Designing a minibinder for an exposed strand of a Collinsella protein

An exposed β-strand poses a particular chemical problem. Its backbone offers hydrogen bonds that almost any other strand could make, so a binder must line up with them while relying on side chains to recognize the surroundings. On this target, a DUF2479 domain-containing protein from Collinsella, those surroundings include loops and a short stretch of helix, with a mix of charged and nonpolar groups.

Target sequence: MALTLSPIQFKDSKLLYIAFDDTRQEGSSALYSNEDGPDYGEKHFTLSVDRNLEYSESDGTLSCMGSLRFKMDIRLPGDENSPIVASAEGAMGAVATCPLGLSDRASTEATLAANTLSYIWAKLRTIVEQLSSQSNIGTLSLPAIDPMQLVGE

Starting minibinder, 80 residues: GVQVKIKIKMYIKKDGTKYVTVYLIRIYRDENGRVTKVIIDHQKYVIDPKGRIKILKDERTERDVTEEELDEILKEIDND

In silico complex, binder last:
């Protein structure tokens, strides 16, 4: 059995913006210790995700231009009335392509979109992990999201 | 087409138990860009420290709405 390339190919990806803020630094910056790491008893995590999808077609190739925007807030001790102790937000776009004619148009669009958005989300997750790796609240990671739910039909 | 928003709220207990609330919001617009309908899937579930999931709520609502009514619904979700 030989490996073959996927009919779905990812092209340009672009980080549109990214921000991470660890707001607890002011209260204990002079006395920070990382030996035991933060022991946050209870956490309240909120995440909002918005998506945009556009399609184009040329010479038997379908292209999907997808984007995701997110905002994530962490509150301690863990209710929505507690102050934000960390936040992340950002947006990324990408283009993916596949050939037309392998399946019906609607199924092809949905599959291509799901793969495009999953690709973007995985990249955003990695970026947030990297940005937060030195933070006082520990490394943050975006949760896995069902890409078909992001497509929305 | 359709505008899609996901909102997730997660409360993580010290023992690792996670209480999760998810809203999947689909917003439909007419050809002039005006809001006509919203579909909201609202789930709540608990994940114990061993990863087992118990579903507490799984409801779908569908409403014809105006932009103002949608904004009120979104504010309620943010404050839930």
């Amino acid at each position: 059995m030989a490996l073959t390339l996927s009919p779905i190919q990812f092209k340009d990806s672009k980080l549109l913006y990214i921000a991470f803020d660890d707001t607890r630094q002011e209260g204990s910056s002079a006395l920070y210790s990382n030996e035991d790491g933060p022991d946050y008893g209870e956490k309240h995590f909120t995440l909002s995700v918005d998506r945009n999808l556009e399609y184009s077609e040329s010479d038997g190739t379908l292209s999907c231009m997808g984007s995701l925007r997110f905002k994530m807030d962490i509150r301690l001790p863990g209710d929505e009335n507690s102050p934000i102790v960390a936040s992340a937000e950002g947006a990324m776009g990408a283009v993916a392509t596949c050939p037309l004619g392998l399946s019906d148009r609607a199924s092809t669009e949905a599959t291509l979109a799901a793969n495009t958005l999953s690709y973007i989300w995985a990249k955003l997750r990695t970026i947030v992990e990297q940005l937060s790796s030195q933070s006082n609240i520990g490394t943050l990671s975006l949760p896995a999201i069902d890409p078909m739910q992001l497509v929305g039909e | 087409g359709v505008q899609v928003k996901i909102k997730i709220k997660m409360y993580i207990k010290k023992d690792g138990t996670k209480y999760v609330t998810v809203y999947l919001i689909r917003i439909y617009r007419d050809e002039n860009g005006r809001v006509t309908k919203v579909i909201i899937d609202h789930q709540k579930y608990v994940i114990d420290p061993k990863g087992r999931i118990k579903i507490l709520k799984d409801e779908r609502t569908e409403r014809d709405v105006t932009e103002e009514e949608l904004d009120e619904i979104l504010k309620e979700i943010d404050n839930d």

Every structure here is a prediction, and every change in binding is a computer model's assessment, not a measurement.

At the start, the binder's first strand pairs with the target's, with binder I6, I8, M10 and I12 making backbone hydrogen bonds to target V49, L47, F45 and K43, respectively. Each design edits the best one so far, called the parent, and is compared with it.

1. I6L and K7P change neighbors in the first strand, where I6 rests against target L150 and K7 only grazes target L47 and S48. The design ranks lower. L6 keeps its backbone bond and adds target I145, but binder Y11 loses target G78. Proline is the likelier culprit, since it lacks a backbone NH and fits poorly within a sheet.

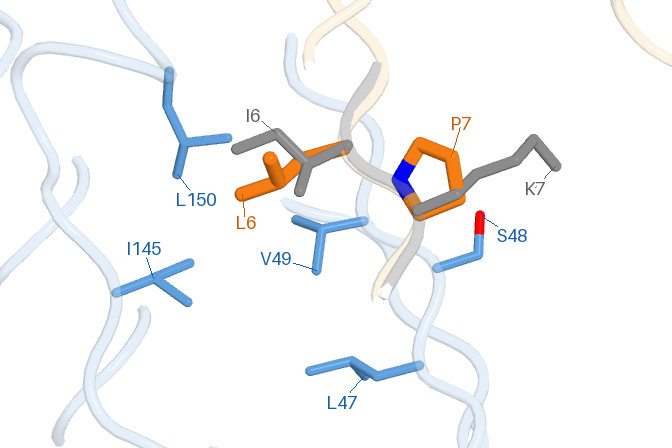
I6L and K7P beside target L47, S48, V49, I145 and L150, with old side chains in gray, new ones in orange and target residues in blue. Only one of the repeated predictions is pictured each time, with dashes for its possible hydrogen bonds; the description keeps to bonds found in a majority of the models.

2. I6V and L24A shorten the side chains touching target L150 and, from the second strand, target Q149. Predicted binding is essentially unchanged, and the parent stays. Both smaller residues keep those contacts. Binder Q43 gains a hydrogen bond to target Q149 while binder K9 leaves target T46, changes that may offset each other.

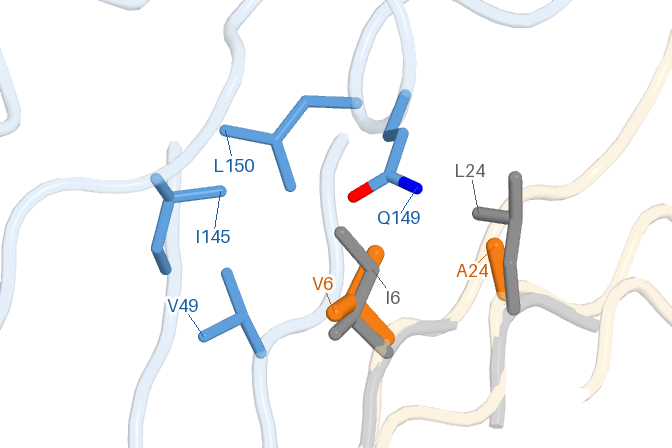
I6V and L24A near target V49, I145, Q149 and L150.

3. K5I, K9M and K14L replace lysines with nonpolar residues. K5 forms a salt bridge with target D50, K9 touches target T46, and K14 has a backbone bond to target G41. The edits are expected to reduce affinity. M9 keeps its contact and L14 lies against target G41 and E42, but the salt bridge and backbone bond disappear, which plausibly explains the cost.

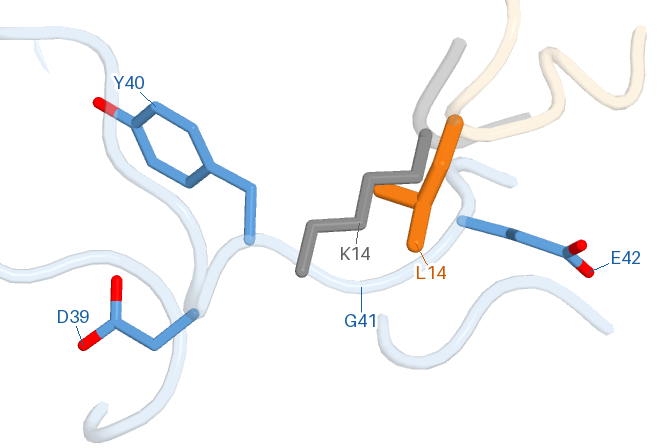
K14L beside target D39, Y40, G41 and E42.

4. K9P and I12V alter a residue touching target T46 and one whose backbone pairs with target K43. This design ranks far lower, and the model cannot place it reliably on the target. Proline probably disrupts the pairing strand, though there are no dependable contacts to confirm that.

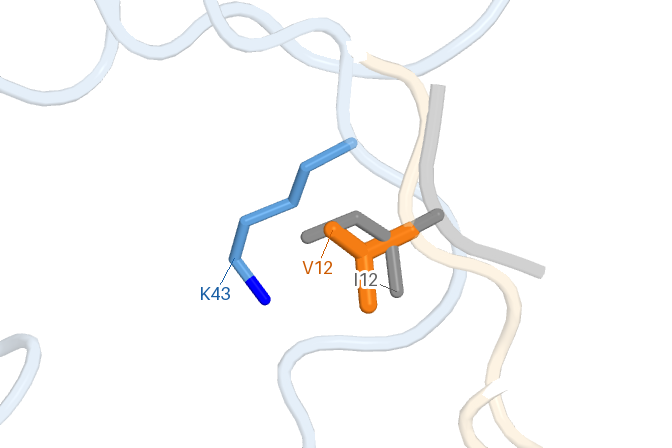
I12V next to target K43.

5. V2L and I6L introduce two leucines. V2 makes a backbone hydrogen bond to target R51, while I6 pairs with target V49 and touches target L150. The result is expected to be a stronger binder and becomes the parent. Both bonds survive, L2 reaches target G152, and L6 nestles among target V49, I145 and L150. Fuller packing is the likely reason, with the credit belonging to the pair.

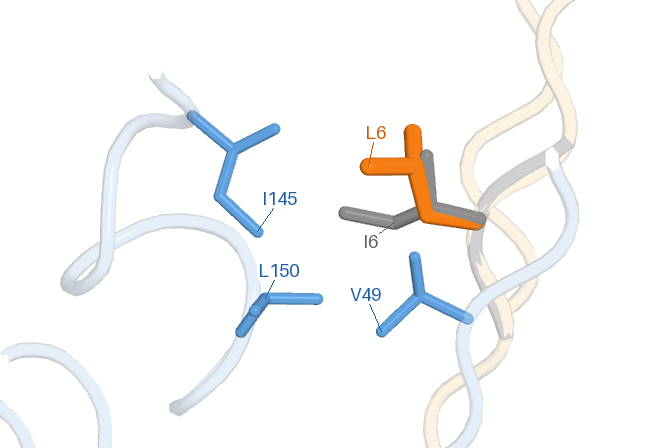
I6L among target V49, I145 and L150.

6. V4F and L6I act on residues that both touch target L150. In the parent, V4 pairs with the backbone of target R51, and L6 with that of target V49. The combination is predicted to destabilize the complex severely. F4 touches target Q149 and L150, but both backbone bonds go, as do the contacts of binder L2 and L24. Since the starting design accommodated I6, the bulky ring is probably what displaces the strand.

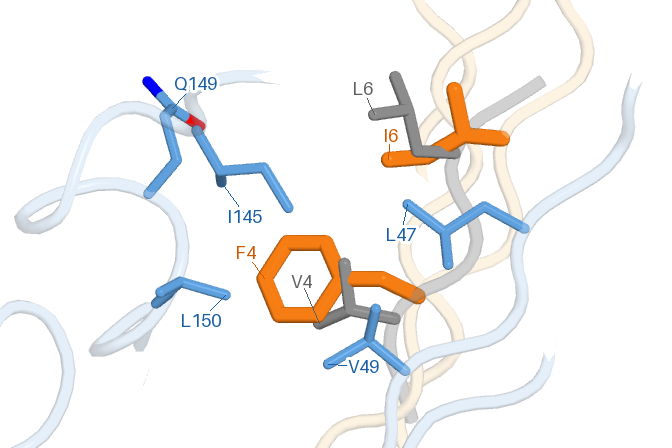
V4F and L6I near target L47, V49, I145, Q149 and L150, with the old binder laid onto the new pose.

7. K7V, K14R and I40V edit lightly engaged positions. K7 skims target L47 and S48, K14 now only brushes target D39 and E42, and binder I40 has no lasting target contact. Together they are predicted to improve binding, and all three pass into the new parent. R14 forms a salt bridge with target D39 and rests on target G41, while the valines add no contacts. The bridge is a plausible cause, although valine's preference for strands may also help.

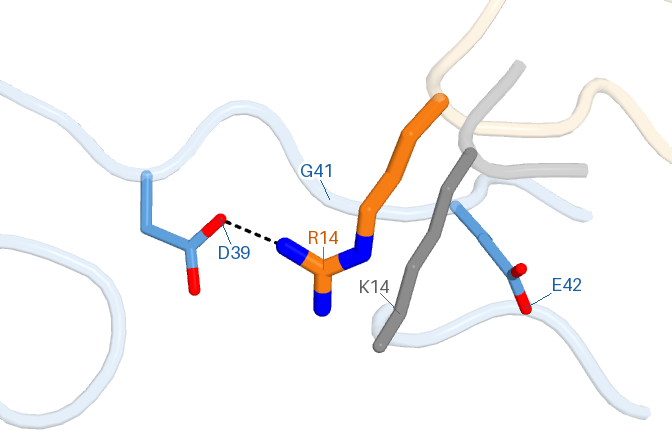
K14R near target D39, G41 and E42.

8. V4L and I8D change the valine lying against target R51 and L150 and the isoleucine covering target L47. A much weaker binder is expected, and no trustworthy bound arrangement emerges. Putting a charge against leucine is probably costly, but the larger residue at position 4 could contribute too.

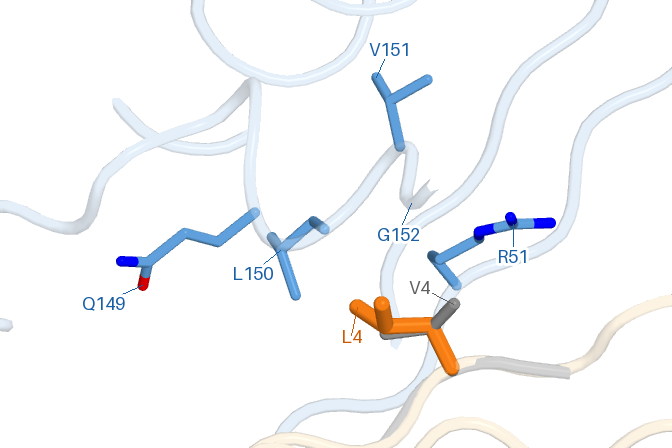
V4L laid onto the parent's pose, near target R51, Q149, L150, V151 and G152.

9. V4K and R14Q replace the valine beside target R51 and L150 and the arginine bridging to target D39. The design ranks far below the parent. K4 hydrogen bonds to the backbone of target Q149 and V151 but brings a positive charge close to target R51. Q14 loses the bridge, binder L2 leaves target R51 and G152 for E153, and binder L6 leaves target L150. Repulsion and lost contacts seem to outweigh the new bonds.

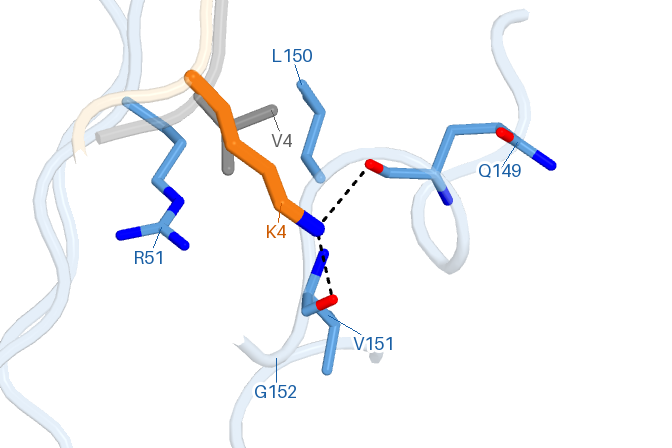
V4K beside target R51, Q149, L150, V151 and G152.

10. L6F, I12Y and Y28H arrive together. L6 touches target I145 and L150, I12 leans on target F45, and Y28 has no consistent partner on the target. The edits are expected to reduce affinity sharply. Backbone pairing holds, but F6 loses target L150 and Y12 shifts from target F45 to K43, while H28 stays unengaged. The rings at 6 and 12 may fit these surfaces less well than branched side chains do.

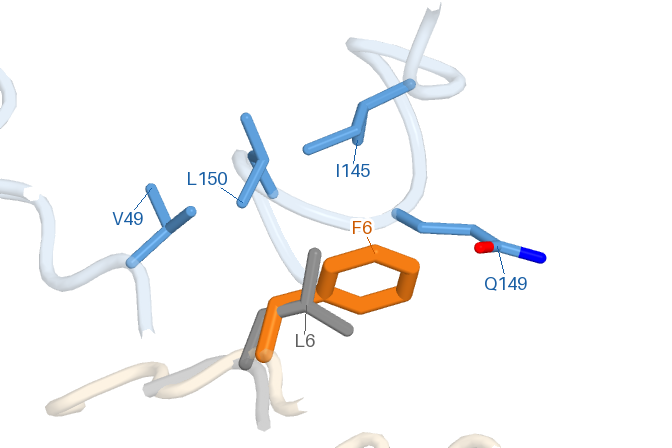
L6F near target V49, I145, Q149 and L150.

11. V7P, R26F and T66N span two strands and a loop. V7 grazes target L47 and S48, R26 now only skirts target G152 and E153, and T66 makes no regular target contact. The set is predicted to impair binding greatly. F26 settles against target G152 and little else changes, so the contacts do not explain the drop. Strain from proline in the pairing strand is a reasonable guess.

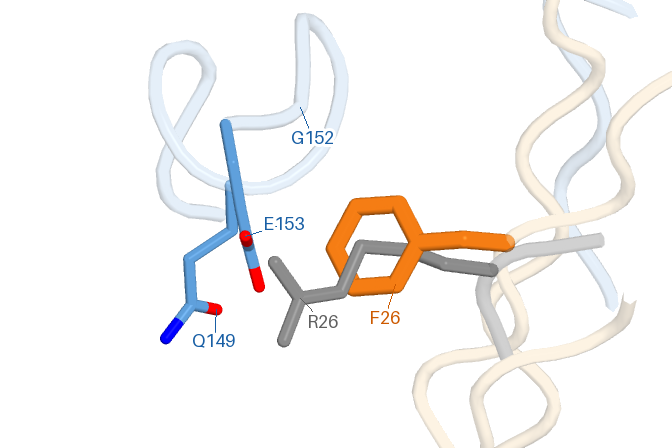
R26F near target Q149, G152 and E153.

12. L2S and K5Y swap out the leucine that engages target R51 and G152 and the lysine paired with target D50. This is expected to be a far weaker binder. Y5 spreads over target S48, V49 and D50, and binder R26 gains a bond to the backbone of target Q149. However, the salt bridge is gone and S2 hardly reaches the target, which probably loosens this end of the strand.

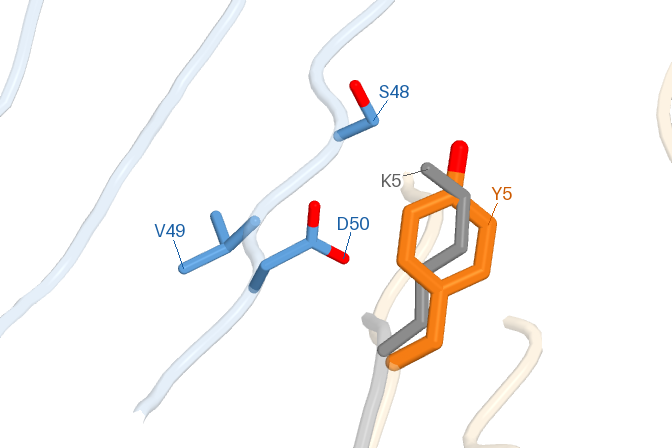
K5Y alongside target S48, V49 and D50.

13. L2A, K13G and R14E edit both ends of the first strand. L2 contacts target R51 and G152, K13 brushes target E42, and R14 bridges to target D39. The design ranks below the parent. A2 loses the leucine's hold, G13 makes only glancing contact, and E14 gives up the bridge to sit against the like-charged target E42. Either end could account for the loss.

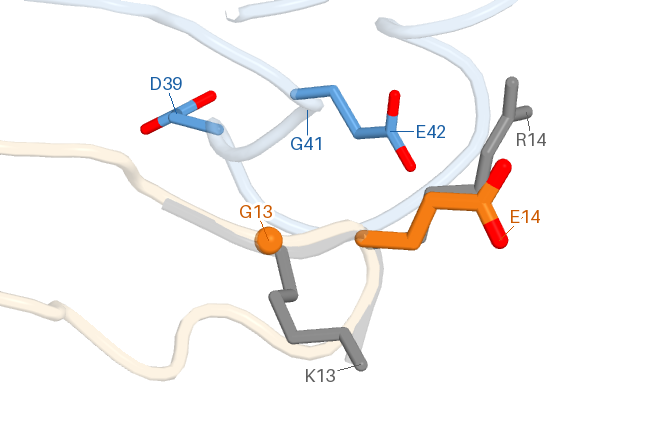
R14E and K13G near target D39, G41 and E42.

14. M10E and Y11N change adjacent residues. M10 pairs with the backbone of target F45, while Y11 hydrogen bonds to target E42 and touches target G78. The pair is predicted to destabilize the complex. E10 keeps the pairing and lies on target F45, N11 turns to bond with target H44, and binder K13 meets target E42. Losing the tyrosine's reach and setting a charge against a nonpolar ring may both matter.

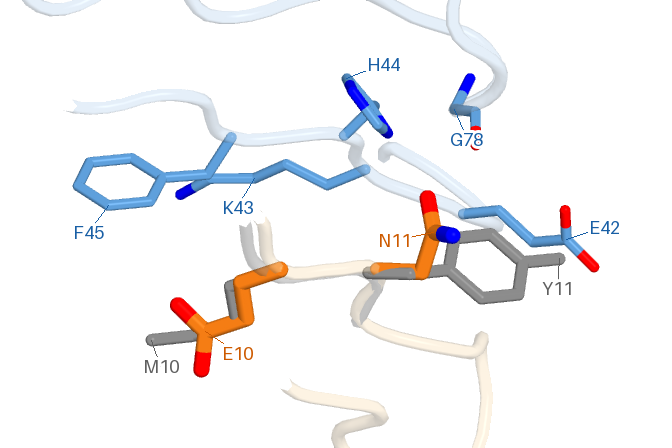
Y11N and M10E with target E42, K43, H44, F45 and G78.

15. I8N and M10F alter the residues paired with target L47 and F45, with I8 also covering the leucine's side chain. Expected affinity falls steeply. Both backbone bonds remain and F10 touches target F45 and P143, but N8 no longer packs against target L47. A polar amide is probably a poor match for that greasy surface.

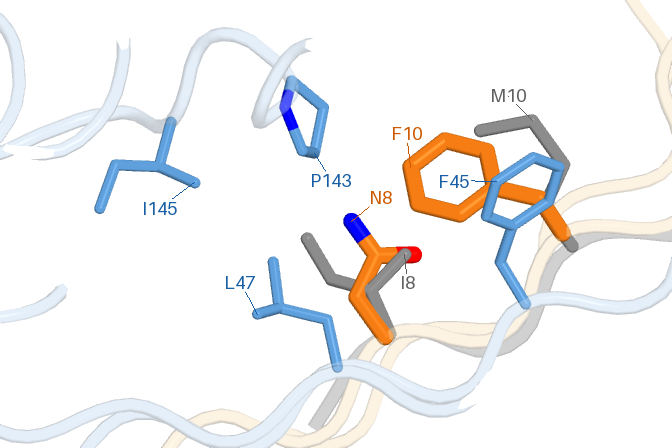
I8N and M10F near target F45, L47, P143 and I145.

16. I8V, Y11R and Y28K replace the isoleucine on target L47, the tyrosine touching target E42 and G78, and a tyrosine with no stable target contact. The design ranks about level with the parent, which is kept. V8 retains only its backbone bond, and K28 stays unengaged. R11 makes a salt bridge to target E42, touches target H44 and bonds to the backbone of target G78, perhaps making up for the lost packing.

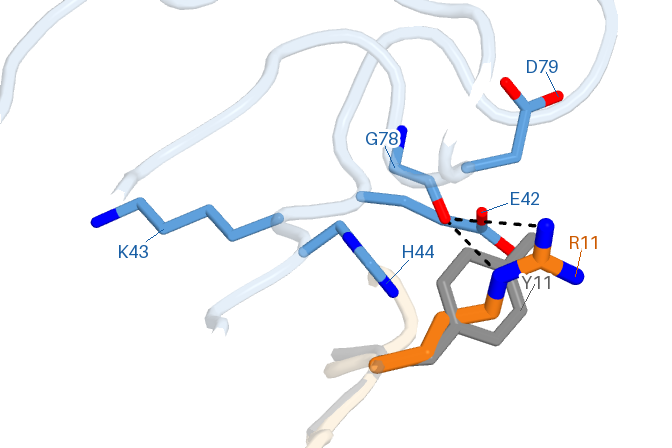
Y11R among target E42, K43, H44, G78 and D79.

17. L6N, I8V and M10F run along one face of the strand. The old residues pair with target V49, L47 and F45, and L6 also touches target I145 and L150. The edits are predicted to impair binding severely. All three backbone bonds persist and F10 again reaches target F45 and P143, but N6 and V8 lose their packing. V8 was tolerated in design 16, so suspicion falls on the polar N6, though F10 cannot be cleared.

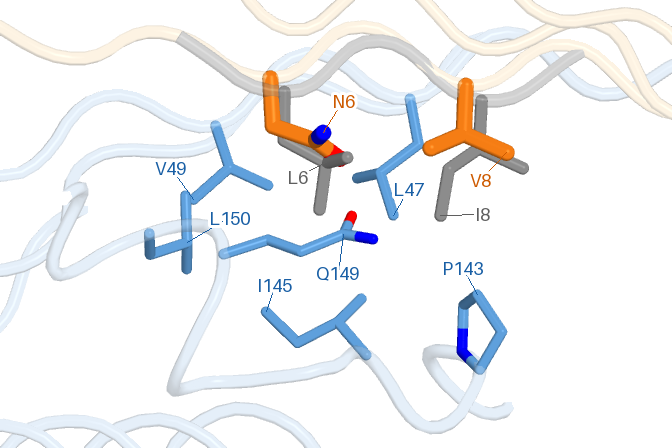
L6N and I8V near target L47, V49, P143, I145 and L150.

18. V4Y and Y11D change the valine against target R51 and L150 and the tyrosine bonded to target E42. A weaker binder is expected. Y4 adds target Q149 and a bond to the backbone of target G152, but binder L2 loses its contacts and binder L6 leaves target L150. D11 bonds to target H44 while approaching the acidic target E80. Crowding at one site and repulsion at the other are both plausible.

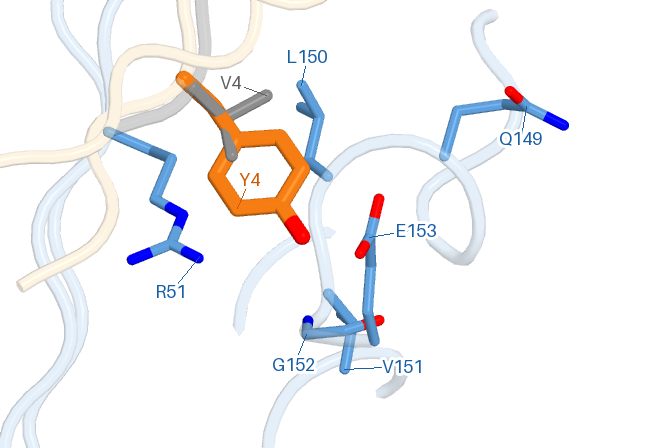
V4Y beside target R51, Q149, L150, G152 and E153.

19. L2V, V7K and R14K restore three starting residues. L2 engages target R51 and G152, V7 skims target L47 and S48, and R14 bridges to target D39. The design ranks lower. V2 keeps the bond to target R51 but misses G152, K7 stays peripheral, and K14 trades the bridge for a backbone bond to target G41. This suggests that reach matters, even between side chains of similar chemistry.

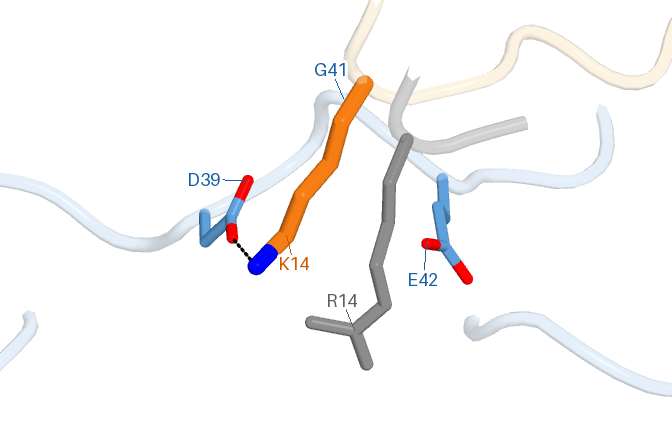
R14K near target D39, G41 and E42.

The best design overall is design 7, which carries V2L, I6L, K7V, K14R and I40V. It ranks far higher than the start, and its interface is predicted with confidence.

Final sequence: GLQVKLVIKMYIKRDGTKYVTVYLIRIYRDENGRVTKVIVDHQKYVIDPKGRIKILKDERTERDVTEEELDEILKEIDND

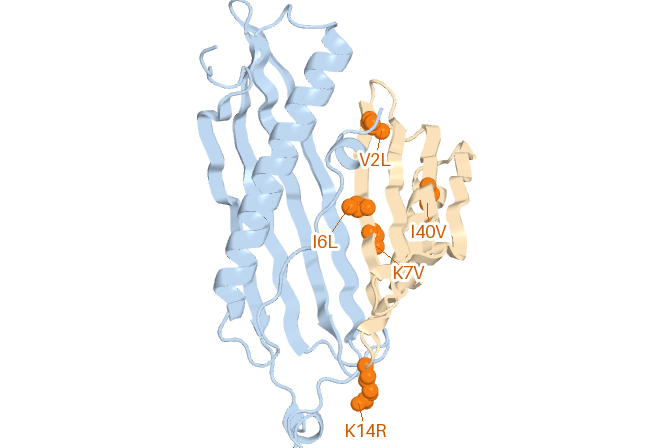
The final complex, with the target in pale blue, the binder in pale orange and side chains that differ from the start as orange spheres.

The predictions favor an unbroken binder strand whose positions 6, 8, 10 and 12 pair with target V49, L47, F45 and K43. Pairing alone seems insufficient, since several much lower-ranked designs keep it. The preferred side chains are branched and nonpolar: leucine at 2 to reach target G152, a compact valine at 4 beside target R51 and L150, leucine at 6 against target I145 and L150, and isoleucines at 8 and 12 over target L47 and F45. Valine appears tolerable at 6 and 8.

Around that core, the predictions favor partners for the target's acids: lysine at binder position 5 for D50, arginine at 14 for D39, and tyrosine or possibly arginine at 11 for E42. They argue against proline in the pairing strand, larger residues at 4, polar residues at 6 or 8, aromatic rings at 6, 10 or 12, short side chains at 2, and negative charge at 10, 11 or 14. Because the edits came in groups, each of these preferences is an inference from the overall pattern.